User: A histidine sits on a helix within this binding site, on an HPt domain-containing protein from a Spirochaetales bacterium. The binder is a nanobody, and both chains are numbered sequentially.

Target: MHAVEEHHRFDKLIRKYYCDQQMIRELLKILVRDLPNSLHELEAGLMETNVAKVRKAAHSLANISGTVLESEILDLARKVEYACASQNLKEAELYLPPLRERVSELCVDAGKFLQVS

Starting nanobody: QVQLVETGGGLVQAGGSLRLSCAASGRLFKLLDIAWFRQAPGTEREFVALINVFGITTYADSVKGRFVISRDNDKNMAYLQMNSLKSEDTAIYYCGAEWFSGGRLSEDEDDYDYWGQGTQVTVSS

Predicted starting complex, target first:
């Protein structure tokens, strides 16, 4: 299916949920709020050297990213979770810059999508 | 926001039954794995049962065969049918939810992002 003026980043998401626009919008609204909050908690956990807090934040990032089919953020968040399982916060820290960048880009794109519709 | 509200708790005699309900707001319930946890005074919150978006279930050993978790996506509801209740089942029961992301079935309370306020179940001798 080919929609005029659709946002390409979310094409797979729209197809997965059968073009249910209200569901897509509700999900993206939650994403714009919850991803930055989870990223903030991950950063706080790293500063506190709190492995459990980092793992919990990474798990939340992974789950909602997977729900919206954002595989790169999902993969990065899973790597943080794995690093926490071996208590390797130095490795977890390596994934923070790309996570920050990708989450920021996603939230900008989601915001634009929400304004058009 | 995903909001969860538990109902159906109360006082029941040992051997009796109760059915707990977890109502979710919004259109996103069908994207969530749902679990019940419980907490008695002076104890840690303990896993009871979960049901994922595909209807696959897992139970704690202490409730297996006595409790049944189910879901109705059309009504945005999950249920916990509790049979053959024992005094050790006395606790506050919490409904938790997490986004489904690949079929992992988590019994870890830290993996759940959304929680109700809980409903008290008291089982008397």
């Amino acid at each position: 299916m080919h929609a005029v003026e659709e946002h390409h980043r979310f094409d797979k998401l729209i197809r997965k949920y059968y073009c249910d626009q209200q569901m897509i919008r509700e999900l993206l609204k939650i994403l714009v709020r919850d991803l930055p909050n989870s990223l903030h908690e991950l950063e706080a956990g790293l500063m506190e050297t709190n492995v459990a807090k980092v793992r919990k934040a990474a798990h939340s990032l992974a789950n909602i990213s997977g729900t919206v089919l954002e595989s790169e953020i999902l993969d990065l968040a899973r790597k943080v979770e794995y690093a926490c399982a071996s208590q390797n916060l130095k490795e977890a820290e390596l994934y923070l810059p790309p996570l920050r960048e990708r989450v920021s880009e996603l939230c900008v794109d989601a915001g634009k999508f929400l304004q058009v519709s | 926001q995903v909001q969860l509200v538990e109902t159906g708790g109360g006082l029941v005699q040992a051997g009796g039954s109760l059915r707990l309900s977890c109502a979710a707001s919004g259109r996103l319930f069908k994207l969530l794995d749902i679990a019940w946890f419980r907490q008695a005074p002076g104890t840690e919150r303990e896993f009871v049962a979960l049901i994922n978006v595909f209807g696959i279930t897992t139970y704690a050993d202490s409730v297996k065969g006595r409790f049944v978790i189910s879901r109705d996506n059309d009504k945005n509801m999950a249920y916990l049918q509790m049979n053959s209740l024992k005094s050790e089942d006395t606790a506050i029961y919490y409904c938790g939810a997490e986004w489904f992301s690949g079929g992992r079935l988590s019994e870890d309370e830290d993996d759940y992002d959304y929680w109700g306020q809980g409903t008290q179940v008291t089982v008397s001798s």

How do they meet?

Reply: Every structure and binding effect here is computed, not measured. The histidine is the target's H59. The nanobody's CDR3 lies against it and target R55, N63 and T67, while CDR1 reaches target Y17, D20 and M23. Both loops touch target L27 and I30. Each round mutates the nanobody and is compared with the parent sequence, the best design so far.

User: What do G26F and L31V in CDR1 do, together with D111E in CDR3?

Reply: The variant is inferior by the score and is dropped. In the parent, G26 grazes target E26, L31 rests on target Y17, L27 and T67, and D111 forms a salt bridge with target R55. The variant cannot be placed reliably, so no single mutation can be blamed.

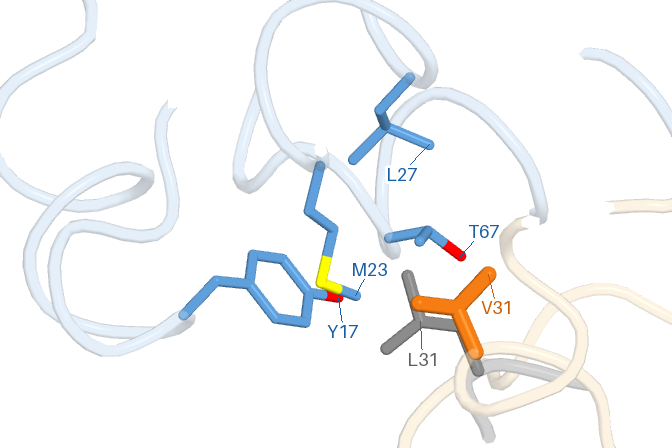
L31V is shown near target Y17, M23, L27 and T67, with the old side chain gray, the new one orange and target residues blue. Each close-up shows one of several predicted models, with close polar atoms joined by dashes; the description keeps to bonds found in a majority of the models.

User: What about L28V in CDR1?

Reply: The modelled interface improves, and V28 enters the parent sequence. Valine lies against target E26, L27 and I30 just as leucine does. The shorter side chain may fit more easily here, but the contacts don't explain the gain.

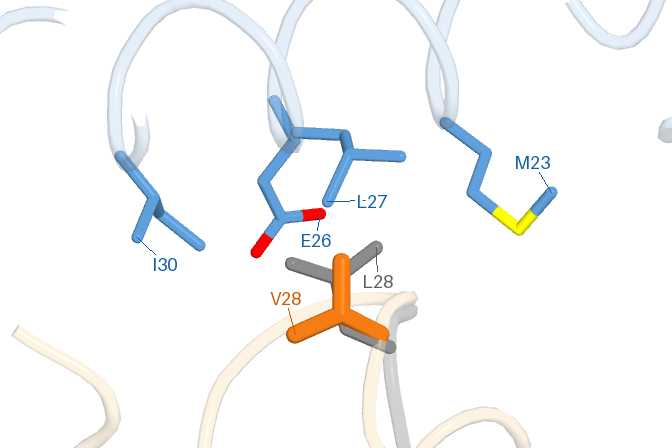
L28V is shown with target M23, E26, L27 and I30.

User: And W99F in CDR3?

Reply: This is a better predicted binder, so F99 is kept. Like tryptophan, phenylalanine nestles against target L27, I30, N63, I64 and T67 and hydrogen-bonds to N63 through its backbone. V28 also gains a backbone bond to target E26. A smaller ring seems sufficient for this largely hydrophobic patch.

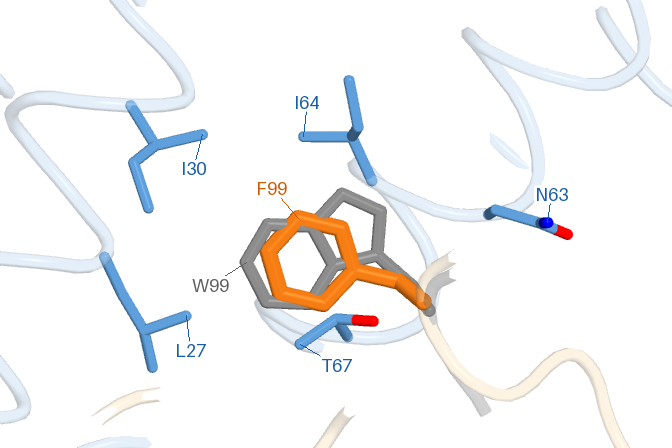
W99F is shown with target L27, I30, N63, I64 and T67.

User: What happens next door with E98F?

Reply: It is predicted to destabilize the complex and is rejected. Glutamate hydrogen-bonds to target H59 and N63, whereas phenylalanine has no polar group and only brushes N63. F99 loses its backbone bond to N63 too.

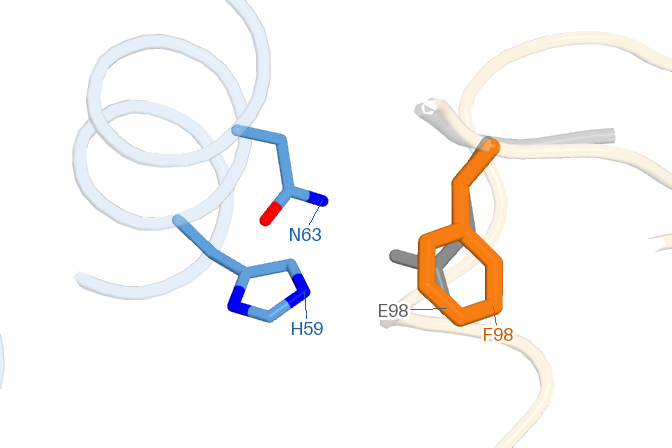
E98F is shown with target H59 and N63.

User: How does E109A in CDR3 fare?

Reply: The score is essentially unchanged, and the parent stays. Neither glutamate nor alanine makes lasting contact with the target, so this charge appears dispensable.

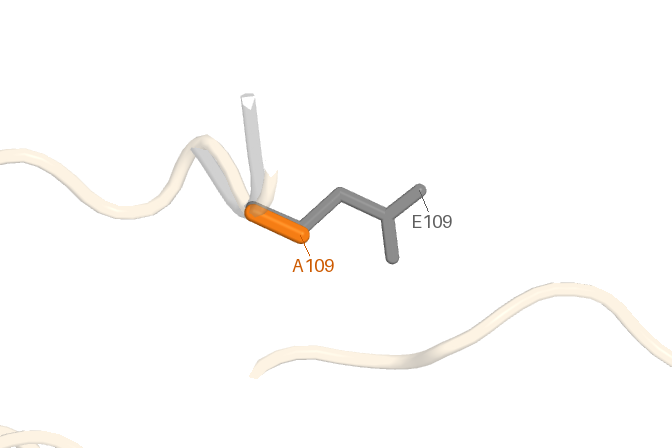
E109A is shown with no target residue close enough to draw.

User: And its neighbor, with D110Y?

Reply: Predicted binding is about level, so D110 remains. Aspartate leans on target K56, while the tyrosine residue bonds to it through the backbone. Nanobody D113 gains a salt bridge to K56, but Q1 and V28 lose hydrogen bonds to target R33 and E26. These shifts may cancel out.

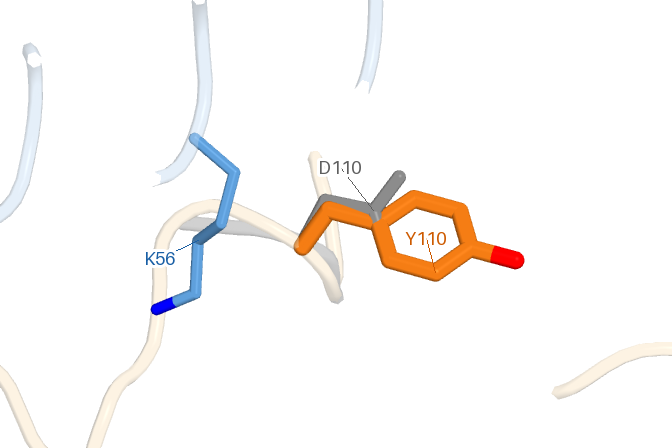
D110Y is shown with target K56.

User: What does Y114H do at the end of CDR3?

Reply: The modelled interface deteriorates, and tyrosine stays. Y114 hydrogen-bonds to target D34, which the shorter histidine hardly reaches. The Q1 and V28 bonds vanish as well, but they also do so with the neutral D110Y, making the D34 bond the likelier cause.

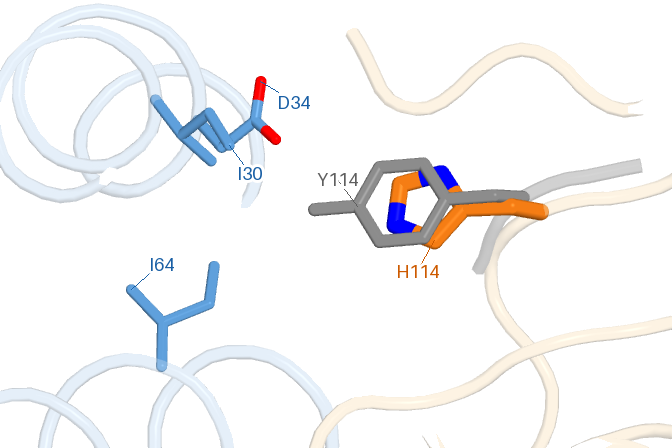
Y114H is shown with target I30, D34 and I64.

User: What about D111Q?

Reply: It gives a poorer predicted binder and is set aside. Glutamine still lies against target H59 and makes a hydrogen bond to it, but a neutral amide cannot keep aspartate's salt bridge with target R55. The charge pairing seems to be worth more.

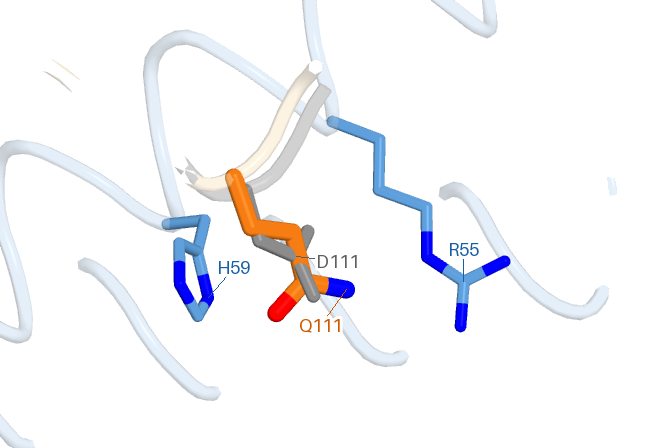
D111Q is shown with target R55 and H59.

User: And D111T, D113T and Y114S together in CDR3?

Reply: The combination is inferior by the score, leaving the parent in place. T111 keeps contact with target H59 but loses the R55 salt bridge. T113 gives up the hydrogen bond to target S60, and S114 no longer holds target D34. New backbone bonds from Q1 to target R33 and D34 apparently don't compensate, though the three losses can't be weighed separately.

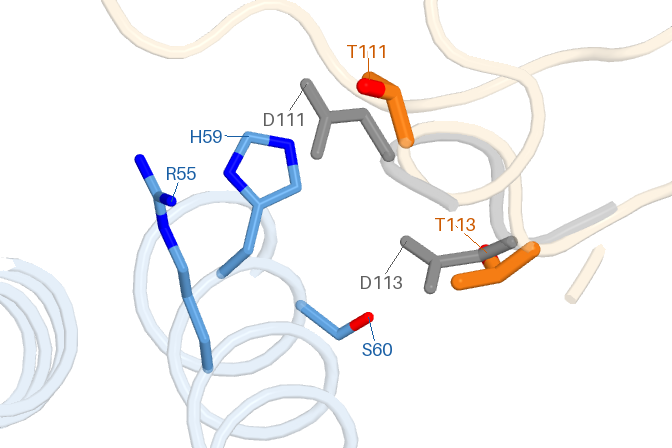
D111T and D113T are shown with target R55, H59 and S60.

User: How does E98L compare?

Reply: The complex is predicted to be destabilized, so E98 is retained. Leucine merely skims target H59 and N63, forming neither of glutamate's hydrogen bonds, and F99 again loses its bond to N63. With the phenylalanine result, this suggests the position needs a hydrogen-bonding side chain.

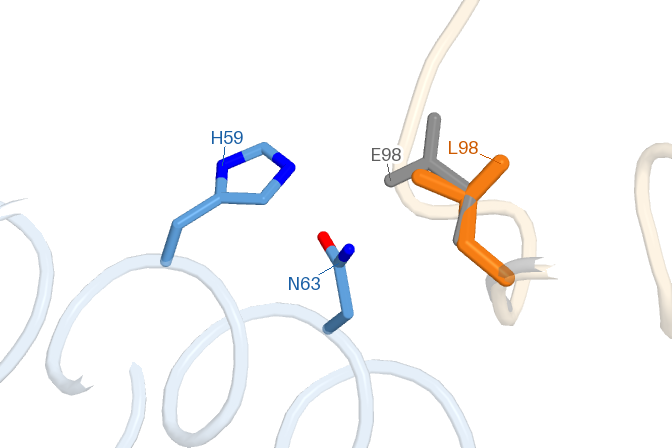
E98L is shown with target H59 and N63.

User: What about V28L and F99W, with I56A in CDR2?

Reply: The modelled interface deteriorates sharply, and all three are discarded. L28 lacks valine's backbone bond to target E26, W99 lacks phenylalanine's contact with target T67, and R27 loses a hydrogen bond to target Q22. Position 56 has no stable target contact either way. Undoing two earlier gains probably contributes, but I56A may also affect the nanobody itself.

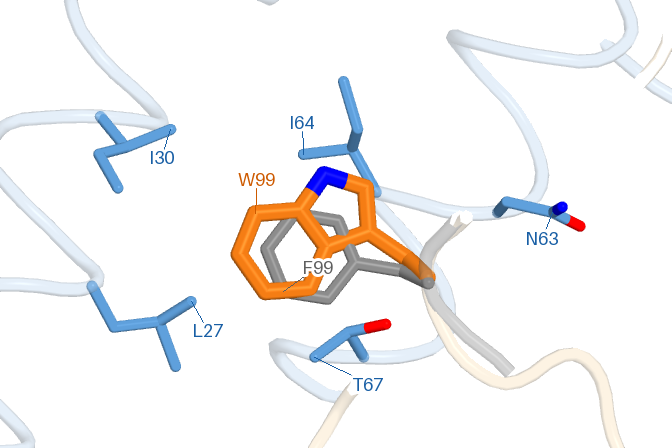
F99W is shown with target L27, I30, N63, I64 and T67.

User: What does S101G do in CDR3?

Reply: It is predicted to stabilize the complex, and G101 joins the parent sequence. Serine's hydrogen bond to target N63 gives way to a bond between the two backbones, plus one from glycine's backbone to target T67. Having no side chain probably lets the loop settle closer to the helix. In CDR1, K30 gains a salt bridge with target D20 and L31 gains contact with target M23 and T67, although the Q1 and V28 bonds go.

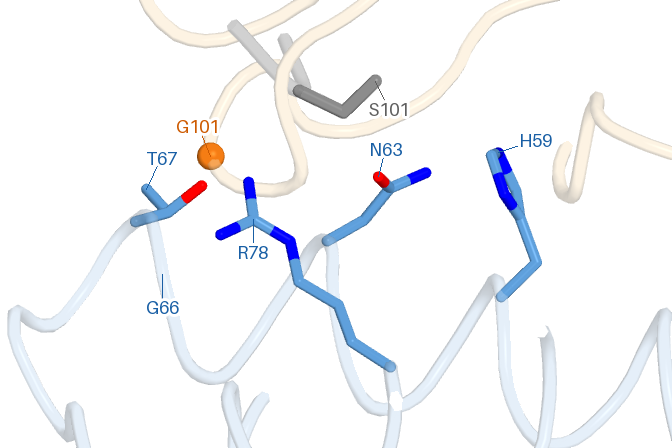
S101G is shown with target H59, N63, G66, T67 and R78.

User: And L105P, further along that loop?

Reply: By the score it is inferior, and the parent keeps leucine. Neither residue has a persistent target contact, yet G101's backbone bond to target N63, F100's contact with target T67 and K30's salt bridge all disappear. Proline restricts the backbone and may reshape this version of the loop.

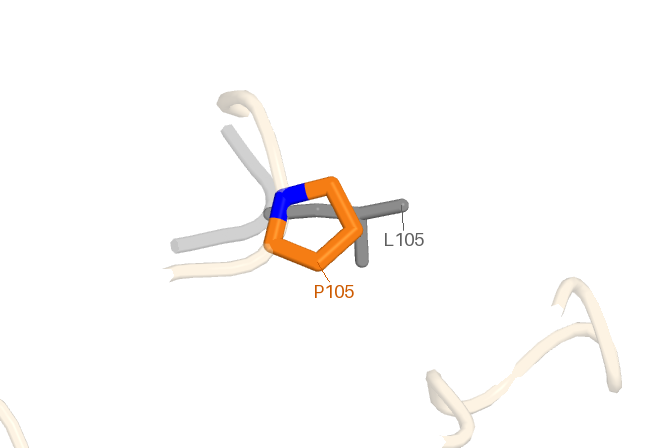
L105P is shown with no target residue close enough to draw.

User: What happens with G101Y?

Reply: The result is a poorer predicted binder, so glycine stays. Tyrosine lies against target G66 and L74, but both of glycine's backbone bonds are lost. L31 and F100 lose contact with target T67, and K30 loses its salt bridge. The ring's bulk plausibly holds the loop off the helix.

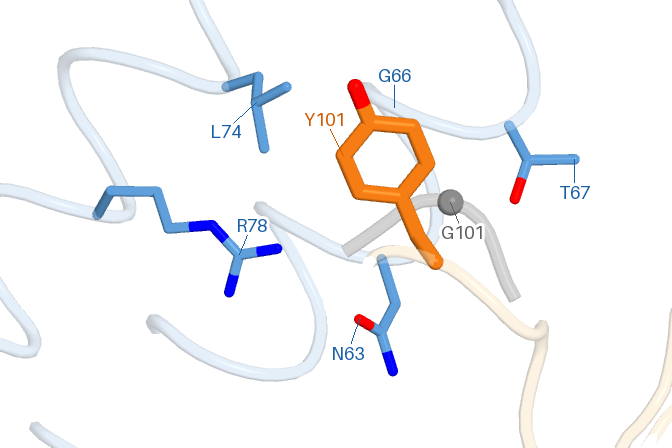
G101Y is shown with target N63, G66, T67, L74 and R78.

User: What about F54G in CDR2, with E107K and D108R in CDR3?

Reply: Together they are superior by the score, and all three are carried forward. Positions 54 and 107 make no sustained target contact before or after. D108 only grazes target R55, while R108 lies against it, bringing two positive charges close. Arginines can stack despite their repulsion, but the contacts don't clearly explain the gain or show which mutation supplies it.

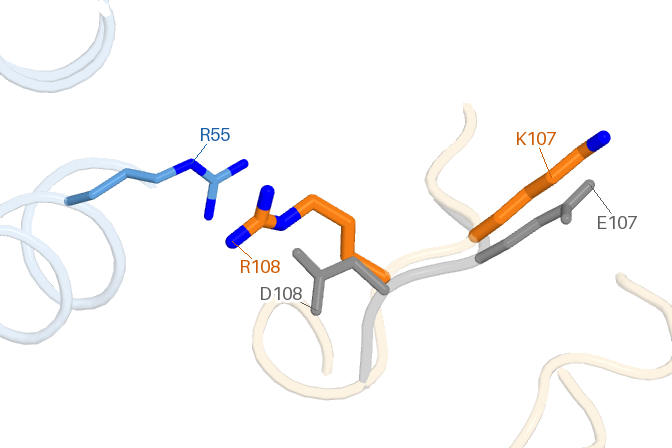
D108R and E107K are shown with target R55.

User: And F100Y, G101N and Y114W in CDR3?

Reply: The modelled interface deteriorates, and the parent stands. Y100 loosens phenylalanine's contact with target T67. N101 hydrogen-bonds to target N63 and R78 but sacrifices glycine's backbone bonds, and W114 trades the bond to target D34 for contact with target I30. K30 and L31 lose contacts too. This fits earlier results at 101 and 114 without isolating either.

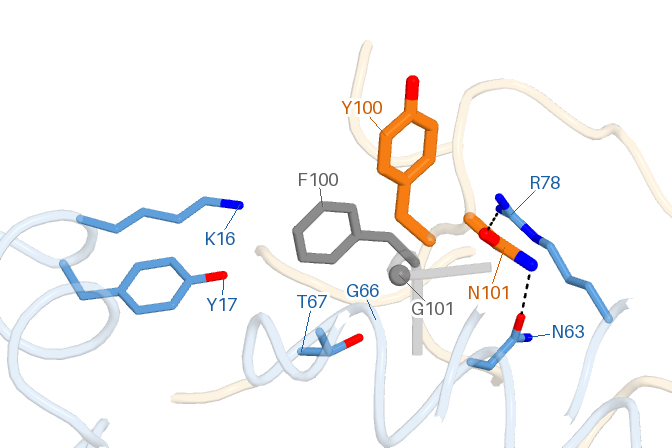
G101N and F100Y are shown with target K16, Y17, N63, G66, T67 and R78.

User: How do V28L, F100G and L105P fare together?

Reply: The trio is predicted to stabilize the complex and becomes the parent sequence. Compared with valine, L28 touches target E26, L27 and I30 only lightly. G100 barely reaches target T67, where phenylalanine rests firmly, and P105 makes no lasting target contact. K30 gains contact with target Y17 but loses its salt bridge, while R27's backbone bond to target E26 and F99's contact with target I64 go. These contacts don't account for the gain. Since L105P alone scores worse, context seems to matter, and a flexible G100 may accommodate the proline.

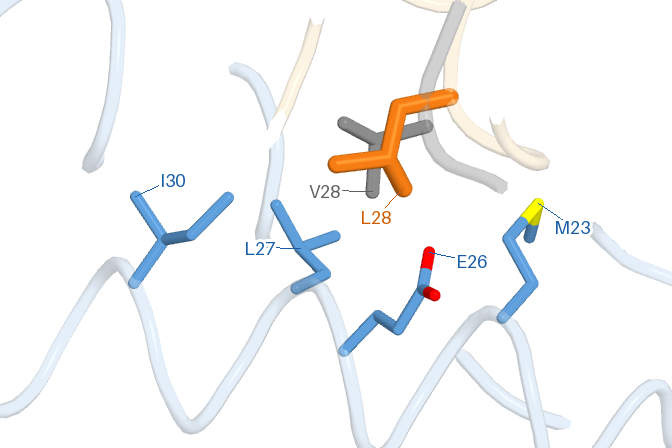
V28L is shown with target M23, E26, L27 and I30.

User: Which design is best overall?

Reply: That one, which is a far better predicted binder than the start and has a confidently modelled interface. It carries F54G, W99F, F100G, S101G, L105P, E107K and D108R.

Final nanobody: QVQLVETGGGLVQAGGSLRLSCAASGRLFKLLDIAWFRQAPGTEREFVALINVGGITTYADSVKGRFVISRDNDKNMAYLQMNSLKSEDTAIYYCGAEFGGGGRPSKREDDYDYWGQGTQVTVSS

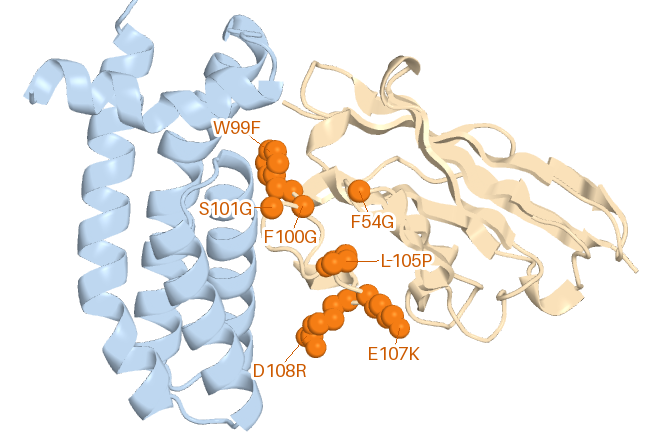
The whole final complex is shown with the target pale blue, the binder pale orange and side chains that differ from the start as orange spheres.

User: What does this target want from a binder?

Reply: The predictions favor phenylalanine over tryptophan at 99, against target L27 and I30, and glycine at 101, where the backbone can bond to the target helix. They favor a hydrogen-bonding glutamate at 98 for target H59 and N63, and aspartate at 111 for target R55. In CDR1, R27 pairs with target D20 while K30 and L31 cover target Y17, though none is tested alone. Tyrosine is preferred to histidine at 114, even though its bond to target D34 is not among the final contacts.

The predictions discourage hydrophobic residues at 98, bulk at 101 and loss of the charge at 111. The changes at 54, 100, 105, 107 and 108 are supported only in combination, so they are best carried in the groups that bring their predicted gains.